Exposed hydrophobic side chains, acidic groups and open stretches of backbone lie side by side at this site, so a binder has to cover the greasy parts without stranding the polar ones. The target was the LytR/CpsA/Psr regulator C-terminal domain-containing protein from Litorihabitans aurantiacus, possibly just one domain of it, and the binder was an antibody Fv. All structures and binding outcomes here came from computation, and none was measured.

Target sequence: MRVLNGASVQGLAGRVGEVVSGDGWTTVVPGNYTSPQPQVSTIFYNNEDLLDEAQALGALLGIEPITELADVPTITVVLRPDFQE

Starting design: VH: QVQLPESGPRLVKPSETLSLTCSVSGESISKSFIGITWIRQHPGKGLEWIGNIYIYGKTNYSPSLKTRLTISIDTSKNQFYLRLNSATAADTAVYYCARLRWVRVRGILYRHNDNVWGQGTTVTVSS VL: DIVMTQSPLSLPVTPGEPASISCRSSQSLLYIFGINFLDWYLQKPGQSPQLLIYLASNRASGVPDRFSGSGSGTYFTLKISRVEAEDVGVYYCMQSLFYPHTFGQGTKVEIK

The predicted pose of the binder on its target:
């Protein structure tokens, strides 16, 4: 999965990636998010088989919008300024 | 049938801690809950969102209450809790808990939809 | 905090006639794919609030089709096509896009 920092908070993707790894996800890649949309933190997934995993991740992180988007290569957590650690 | 009875002391003295329990009956928390929301209603006023908790423990608090508020869960007891420290008369309200769950809308999962609420419990903060 | 402003705050109605309640948000509630994070609740006298409409336009289970929601961005409307006596109570809009989630002030609907 990817964890992308779109919140302009230094080190946020790395810290959230550590939280996710501590709960059993093993391939967590932090990065930056530069798109203006969506304006709130979101979990993207690319196919139906990943829905239950995406829901569990949303409950873990307190991220409510979980949105199917075929163009993401893997489950992708986008962190925006609304995210509270 | 899932129910969310709220309970706790009906009278709280100023400066003391307001403590409430939201008990889940009719099913296990792990079956259909991703968490709960606490909402309160002051006498003769509208609804105020207080905060929520997800079943893995993540919390979000109203900024106006954040310094005094703790929301917690005990999955083994099928219960959620609210603690509000340093109570004042301004905390007098009916307190509701409401179920959080995921819903799917037109093949896209966006927002959890909550249609299960407790009956509410009245807390008065007074000498 | 997102301020939600309802109009009117008091709505006396005649049974059988239409009713309309508006809700404005201080920021856009529009998400991607045309989804708006705006809900409507009804609190009947002496009861807990109940969900009527979610995501601006979707009726909750068991809600009669005389209730409809519309709008996008910063302006939303709840309509009752033919008011019934059981529809009395206080109607609230709520946004759930940003924390903290916020309610409008409420619109009290009563029979005149």
């Amino acid at each position: 999965m990817r964890v992308l920092n779109g919140a302009s908070v230094q080190g946020l993707a790395g810290r959230v990636g550590e939280v996710v790894s501590g709960d059993g996800w093993t391939t967590v890649v932090p990065g930056n998010y530069t798109s203006p949309q969506p304006q709130v933190s979101t979990i993207f997934y690319n196919n139906e088989d990943l829905l239950d995993e995406a829901q569990a991740l949303g409950a873990l992180l307190g991220i409510e919008p979980i949105t199917e988007l075929a163009d993401v290569p893997t489950i992708t957590v986008v962190l925006r300024p609304d995210f509270q650690e | 049938q899932v129910q969310l009875p709220e309970s706790g002391p009906r009278l709280v003295k100023p400066s003391e801690t307001l403590s409430l329990t939201c008990s889940v009956s009719g099913e296990s928390i792990s079956k259909s809950f991703i968490g709960i929301t606490w909402i309160r209603q002051h006498p003769g006023k509208g609804l105020e969102w207080i905060g929520n908790i997800y079943i893995y423990g993540k919390t979000n608090y109203s900024p106006s209450l954040k310094t005094r508020l703790t929301i917690s869960i005990d999955t083994s007891k099928n219960q959620f809790y609210l603690r509000l420290n340093s109570a004042t008369a301004a905390d007098t309200a009916v307190y509701y808990c409401a179920r959080l769950r995921w819903v799917r809308v037109r093949g896209i999962l966006y927002r959890h939809n909550d249609n299960v609420w407790g009956q509410g419990t009245t807390v008065t903060v007074s000498s | 905090d997102i301020v939600m402003t309802q109009s009117p705050l008091s709505l006396p109605v005649t049974p059988g006639e239409p009713a309309s309640i508006s809700c404005r948000s201080s920021q856009s509630l529009l998400y991607i794919f045309g989804i708006n994070f705006l809900d409507w609740y009804l609190q009947k006298p002496g009861q807990s609030p109940q969900l009527l409409i979610y995501l601006a336009s979707n009726r909750a289970s068991g809600v009669p089709d005389r209730f409809s929601g519309s709008g996008s961005g910063t302006y939303f409307t709840l309509k009752i096509s033919r008011v019934e006596a059981e529809d009395v109570g206080v109607y609230y809009c709520m946004q759930s896009l940003f924390y903290p989630h916020t309610f409008g002030q409420g619109t009290k609907v009563e029979i005149k």

Numbering runs sequentially along each chain, without an antibody numbering scheme. Antibody residues are marked heavy or light, and the rest belong to the target. Each design was compared with the baseline, the best design up to that point.

Under heavy K58T, interaction with the target was predicted to be disfavoured. Heavy Lys58, in CDR-H2, had packed against Leu61 and hydrogen-bonded to the backbone of Gln84 and Glu85. Threonine is probably too short to reach that far, but its placement was too uncertain to say what it touched.

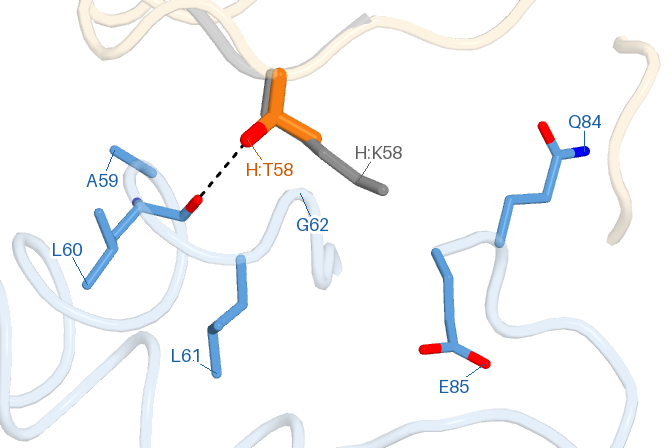
Heavy K58T near target Leu61, Gln84 and Glu85, with the old side chain gray, the new one orange and target residues blue. Only one of the repeated predictions is pictured each time, with dashes for its possible hydrogen bonds; only those that persist from model to model count as bonds in the text.

The heavy Y110M design looked like neither a better nor a worse predicted binder than the baseline. In CDR-H3, heavy Tyr110 had only grazed Glu64, Pro65 and Ile66. Methionine still brushed Glu64 and Pro65, while heavy Trp102 lost its packing on Glu64. The ring seemed to contribute little, and the baseline stayed.

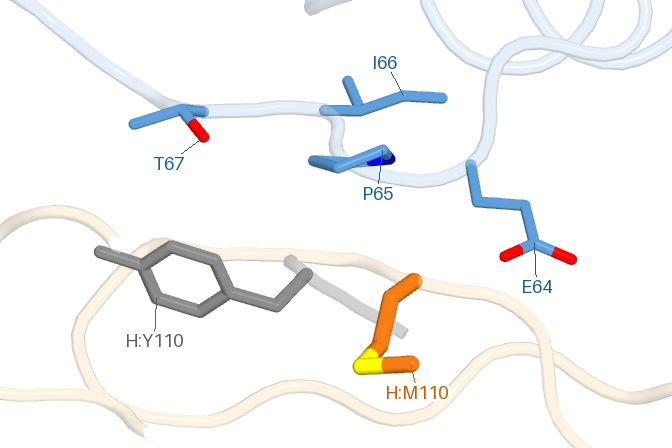
Heavy Y110M beside target Glu64, Pro65 and Ile66.

The model said light Y31S greatly weakened the interface. Light Tyr31, in CDR-L1, had packed against Pro38, Val40 and Pro65 while hydrogen-bonding to Thr42 and Thr67. Serine could not be placed reliably. It keeps a hydroxyl, but presumably lacked both the reach to deliver it and the ring to cover the hydrophobic patch.

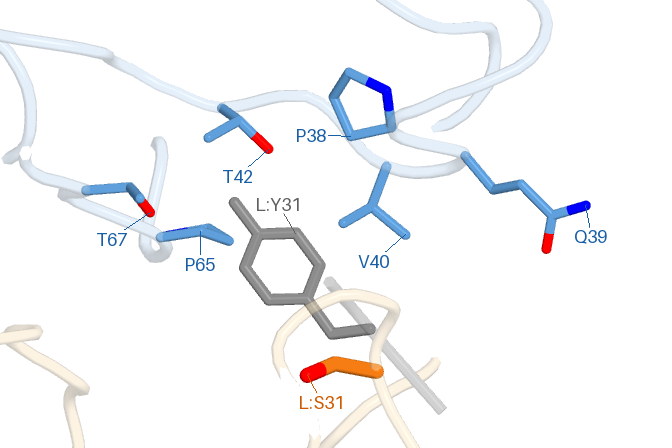
Light Y31S among target Pro38, Val40, Thr42, Pro65 and Thr67.

With heavy F33K, the predicted interaction was favoured. Neither phenylalanine nor lysine at this CDR-H1 position touched the target steadily. Elsewhere, heavy Arg104 gained a hydrogen bond to Tyr45, and the backbone of light Ser28 gained one to Gln39. Heavy Lys58 moved from Leu61 to Gly62, while heavy Tyr54 left Gly62 and heavy Tyr56 left Leu60. The benefit was probably indirect, and this design became the baseline.

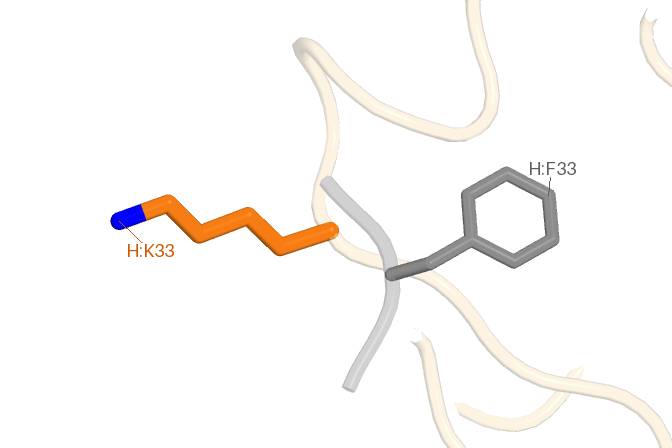
Heavy F33K, with no target residue close enough to be drawn.

Light Y99R looked like a worse binder than the baseline in the prediction. Light Tyr99, in CDR-L3, had packed on Glu64 and hydrogen-bonded to it. Arginine formed a salt bridge there and a hydrogen bond to the Gly62 backbone, and heavy Asn52 also bonded to Glu64. These additions do not explain the decline, though burying charges carries a desolvation cost that a salt bridge may not repay.

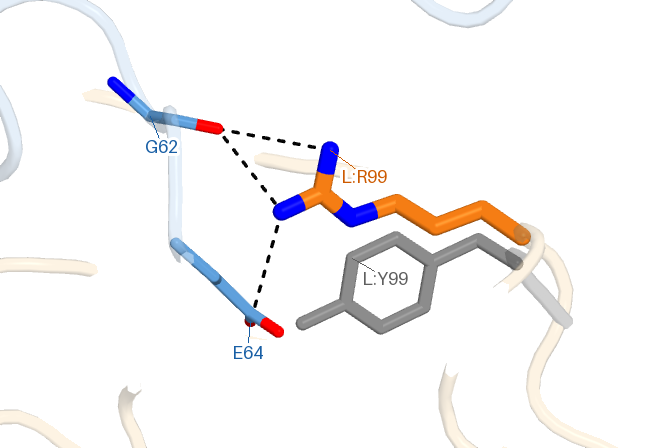
Light Y99R beside target Gly62 and Glu64.

According to the model, heavy L109S strengthened the interface. Heavy Leu109, in CDR-H3, had packed on Gln55 and Ile66 and formed a backbone-to-backbone hydrogen bond with Ile66. Serine kept only that bond, and heavy Arg104 lost its bond to Tyr45. Lost contacts cannot explain a gain, but a smaller side chain may have let the loop settle more comfortably along the target strand. The mutation joined heavy F33K in the baseline.

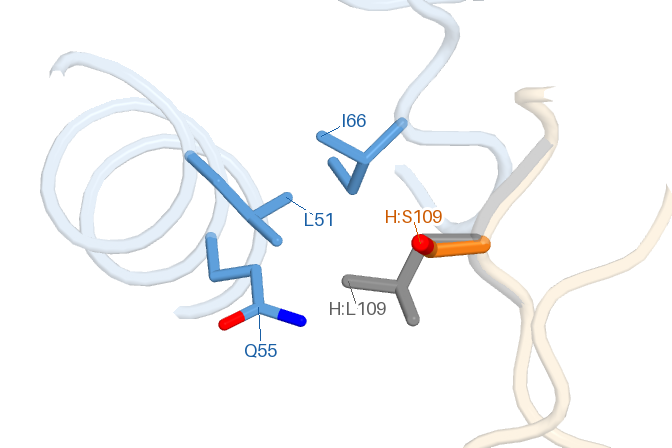
Heavy L109S near target Leu51, Gln55 and Ile66.

Under heavy G107K, binding was expected to be essentially unaffected. Heavy Gly107, in CDR-H3, had hydrogen-bonded to Glu68, backbone to backbone. Lysine preserved this and added packing and a salt bridge with the same residue. Heavy Arg104 already paired with Glu68, so another positive charge may have offered little. The mutation was not kept.

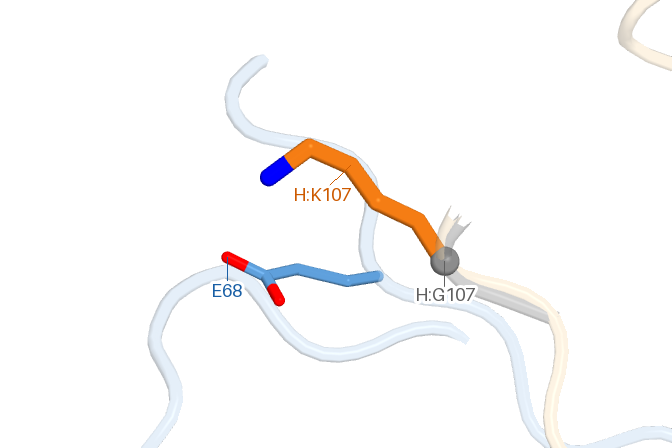
Heavy G107K beside target Glu68.

The light Y31F design came out as a worse predicted binder than the baseline. Phenylalanine still covered Pro38, Val40 and Pro65 and also packed on Thr42, while light Ile32 gained contact with Thr67. Without the hydroxyl, however, the hydrogen bonds to Thr42 and Thr67 disappeared. Since the ring's packing survived, those bonds were the likely missing ingredient.

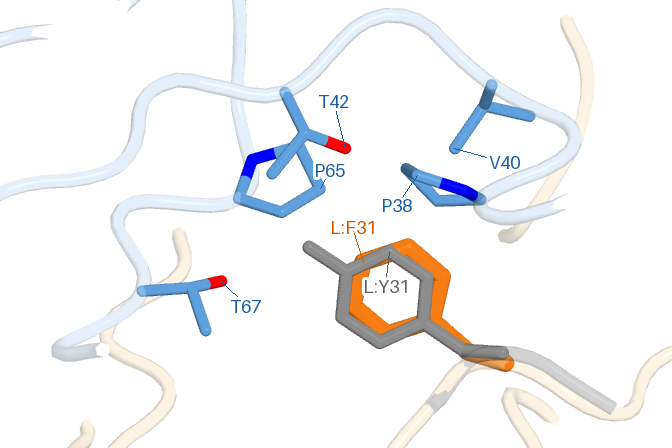
Light Y31F among target Pro38, Val40, Thr42, Pro65 and Thr67.

The model said heavy R104K left the interface about as strong as before. Heavy Arg104, in CDR-H3, had formed salt bridges with Glu48 and Glu68, and lysine maintained both. This suggested that a positive charge on a long side chain mattered more than its exact shape. The baseline retained arginine.

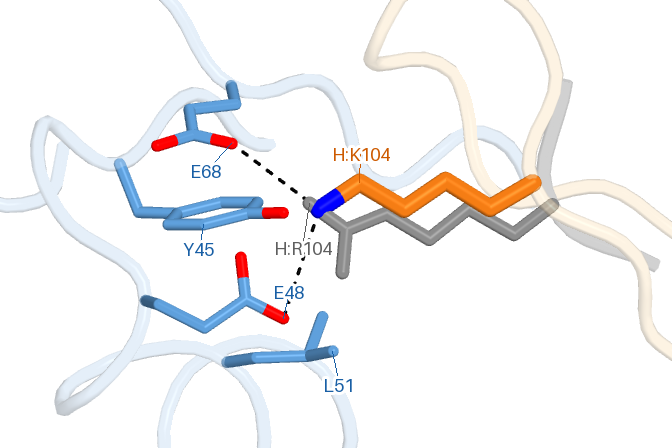
Heavy R104K near target Tyr45, Glu48, Leu51 and Glu68.

Under light F33D, interaction was predicted to be strongly disfavoured. Light Phe33, in CDR-L1, had packed on Thr67, whereas aspartate made no lasting contact. The mutation removed a broad nonpolar surface and brought a negative charge toward an already acidic site. Either could have contributed.

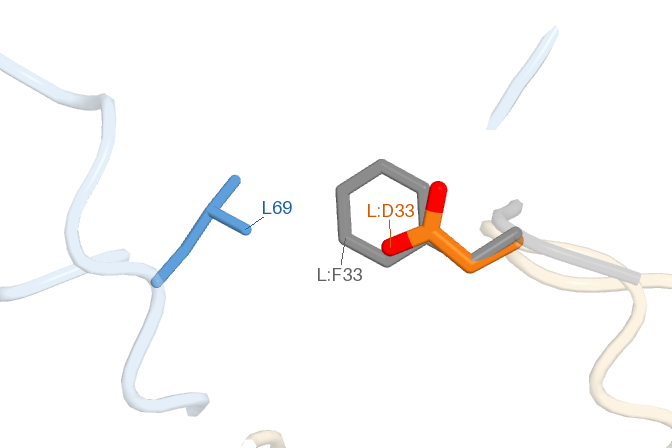
Light F33D near target Leu69, with the old binder laid onto the new pose.

Light W31 replaced tyrosine in the Y31W design, which looked like a far worse predicted binder than the baseline. Tryptophan packed on Pro38, Thr42, Pro65 and Thr67 and still hydrogen-bonded to Thr42, but lost the Val40 packing and the Thr67 bond. In CDR-H3, heavy Arg104 and Gly107 both let go of Glu68, and heavy Ile108 left Thr67. New contacts from heavy Lys58 and Ser109 evidently did not compensate. The larger ring may have pried CDR-H3 from the strand. Together with serine and phenylalanine, it suggested that this position needed both tyrosine's size and its hydroxyl.

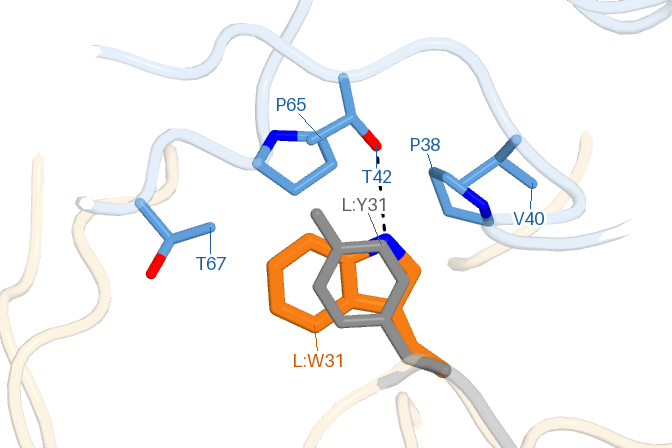
Light Y31W among target Pro38, Val40, Thr42, Pro65 and Thr67.

In the model, heavy I55P strengthened the interface. Neither isoleucine nor proline at this CDR-H2 position made steady contact with the target. The neighbouring heavy Tyr56, however, gained packing on Gly62 and Glu64 and a hydrogen bond to Glu64, while light Tyr99 lost its hold on that glutamate. Proline restricts the backbone and may have shaped the loop to present heavy Tyr56. This mutation was added to the baseline.

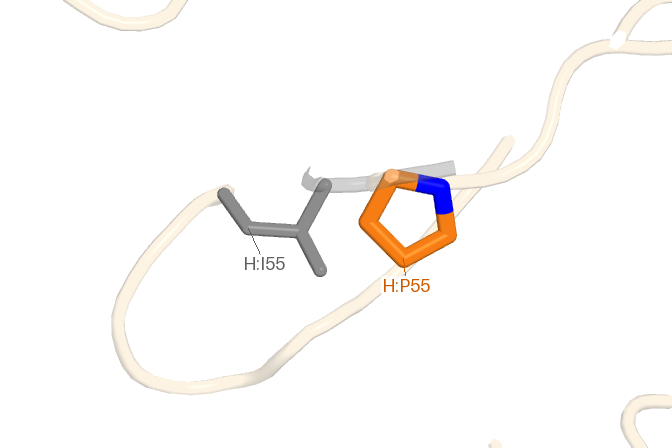
Heavy I55P, with no target residue near enough to be drawn.

With heavy S32R, the predicted interaction was strongly disfavoured. This CDR-H1 position had no steady target contact before or after. Yet heavy Tyr56 lost its packing on Ala59 and Gly62 and its bond to Glu64, which instead bonded to heavy Tyr54 and light Tyr99. The bulky arginine may have disturbed the neighbouring loop, although the contacts alone hardly explain so large a drop.

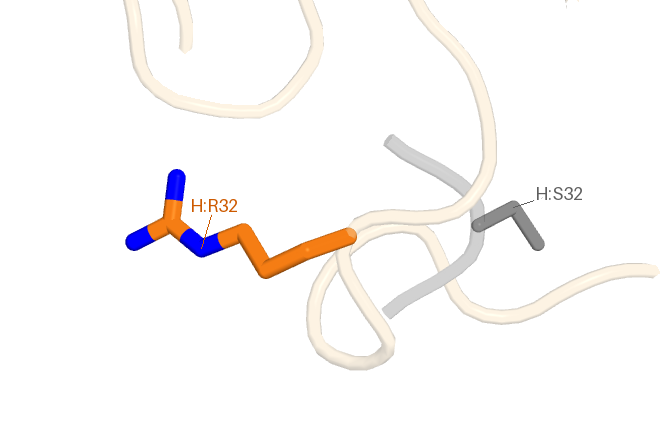
Heavy S32R, with no target residue close enough to be drawn.

The light L30H design looked about level with the baseline in predicted binding. Light Leu30, in CDR-L1, had packed on Gln37 and hydrogen-bonded to Gln39 through its backbone. Histidine exchanged these for a hydrogen bond to Gln37, apparently an even trade on this polar loop. Leucine stayed.

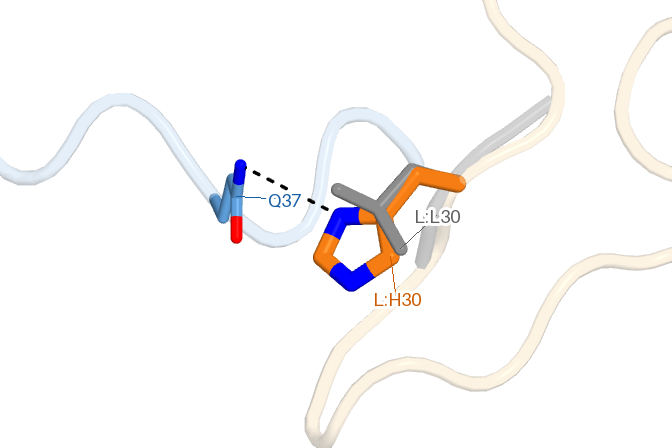
Light L30H beside target Gln37.

The model said light I32Q left binding much the same. Light Ile32, in CDR-L1, had packed on Phe44, while glutamine only skimmed Gln37, Pro38 and Phe44. That hydrophobic contact therefore seemed dispensable, and the baseline stood.

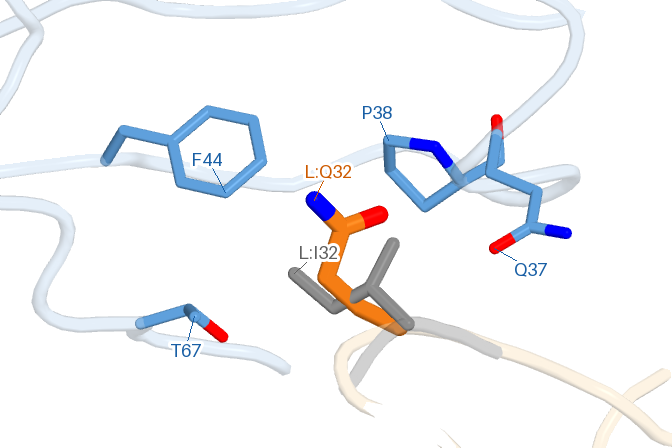
Light I32Q near target Gln37, Pro38, Phe44 and Thr67.

The best design overall was heavy F33K/I55P/L109S with the light chain unchanged. It was predicted to bind far better than the start, with a confidently modelled interface.

Final design: VH: QVQLPESGPRLVKPSETLSLTCSVSGESISKSKIGITWIRQHPGKGLEWIGNIYPYGKTNYSPSLKTRLTISIDTSKNQFYLRLNSATAADTAVYYCARLRWVRVRGISYRHNDNVWGQGTTVTVSS VL: DIVMTQSPLSLPVTPGEPASISCRSSQSLLYIFGINFLDWYLQKPGQSPQLLIYLASNRASGVPDRFSGSGSGTYFTLKISRVEAEDVGVYYCMQSLFYPHTFGQGTKVEIK

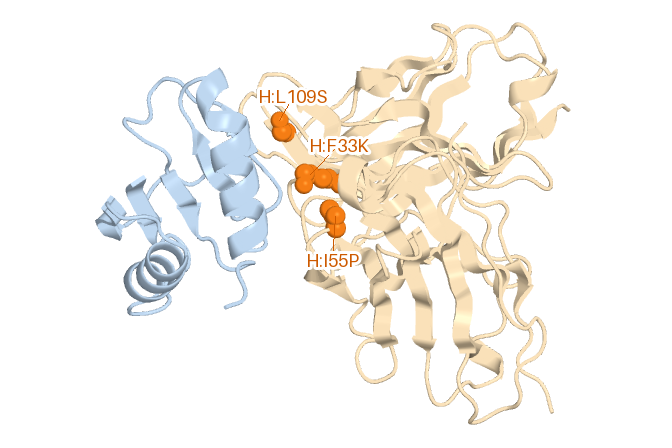
The whole final complex, with the target pale blue, the binder pale orange and side chains that differ from the start as orange spheres.

For this target, the predictions favoured tyrosine at light 31, with its ring on Pro38, Val40 and Pro65 and its hydroxyl at Thr42 and Thr67. They also favoured phenylalanine at light 33, lying against Thr67 and Leu69. In the final model, CDR-H3 paired its backbone with Ile66 and Glu68, with small serine preferred to leucine at heavy 109, while arginine or lysine at heavy 104 could serve Glu48 and Glu68. Heavy Tyr56 and Arg111 engaged Glu64, heavy Trp102 covered Gln55 and Ile66, and light Leu97 and Phe98 covered Val40, although none of these was mutated. Lysine at heavy 33 and proline at heavy 55 appeared to help indirectly.

The predictions argued against shrinking or enlarging light Tyr31 or removing its hydroxyl, and against aspartate at light 33, threonine at heavy 58, and arginine at heavy 32 or light 99. Acidic as the site was, adding salt bridges brought no predicted gain in the designs that introduced them directly.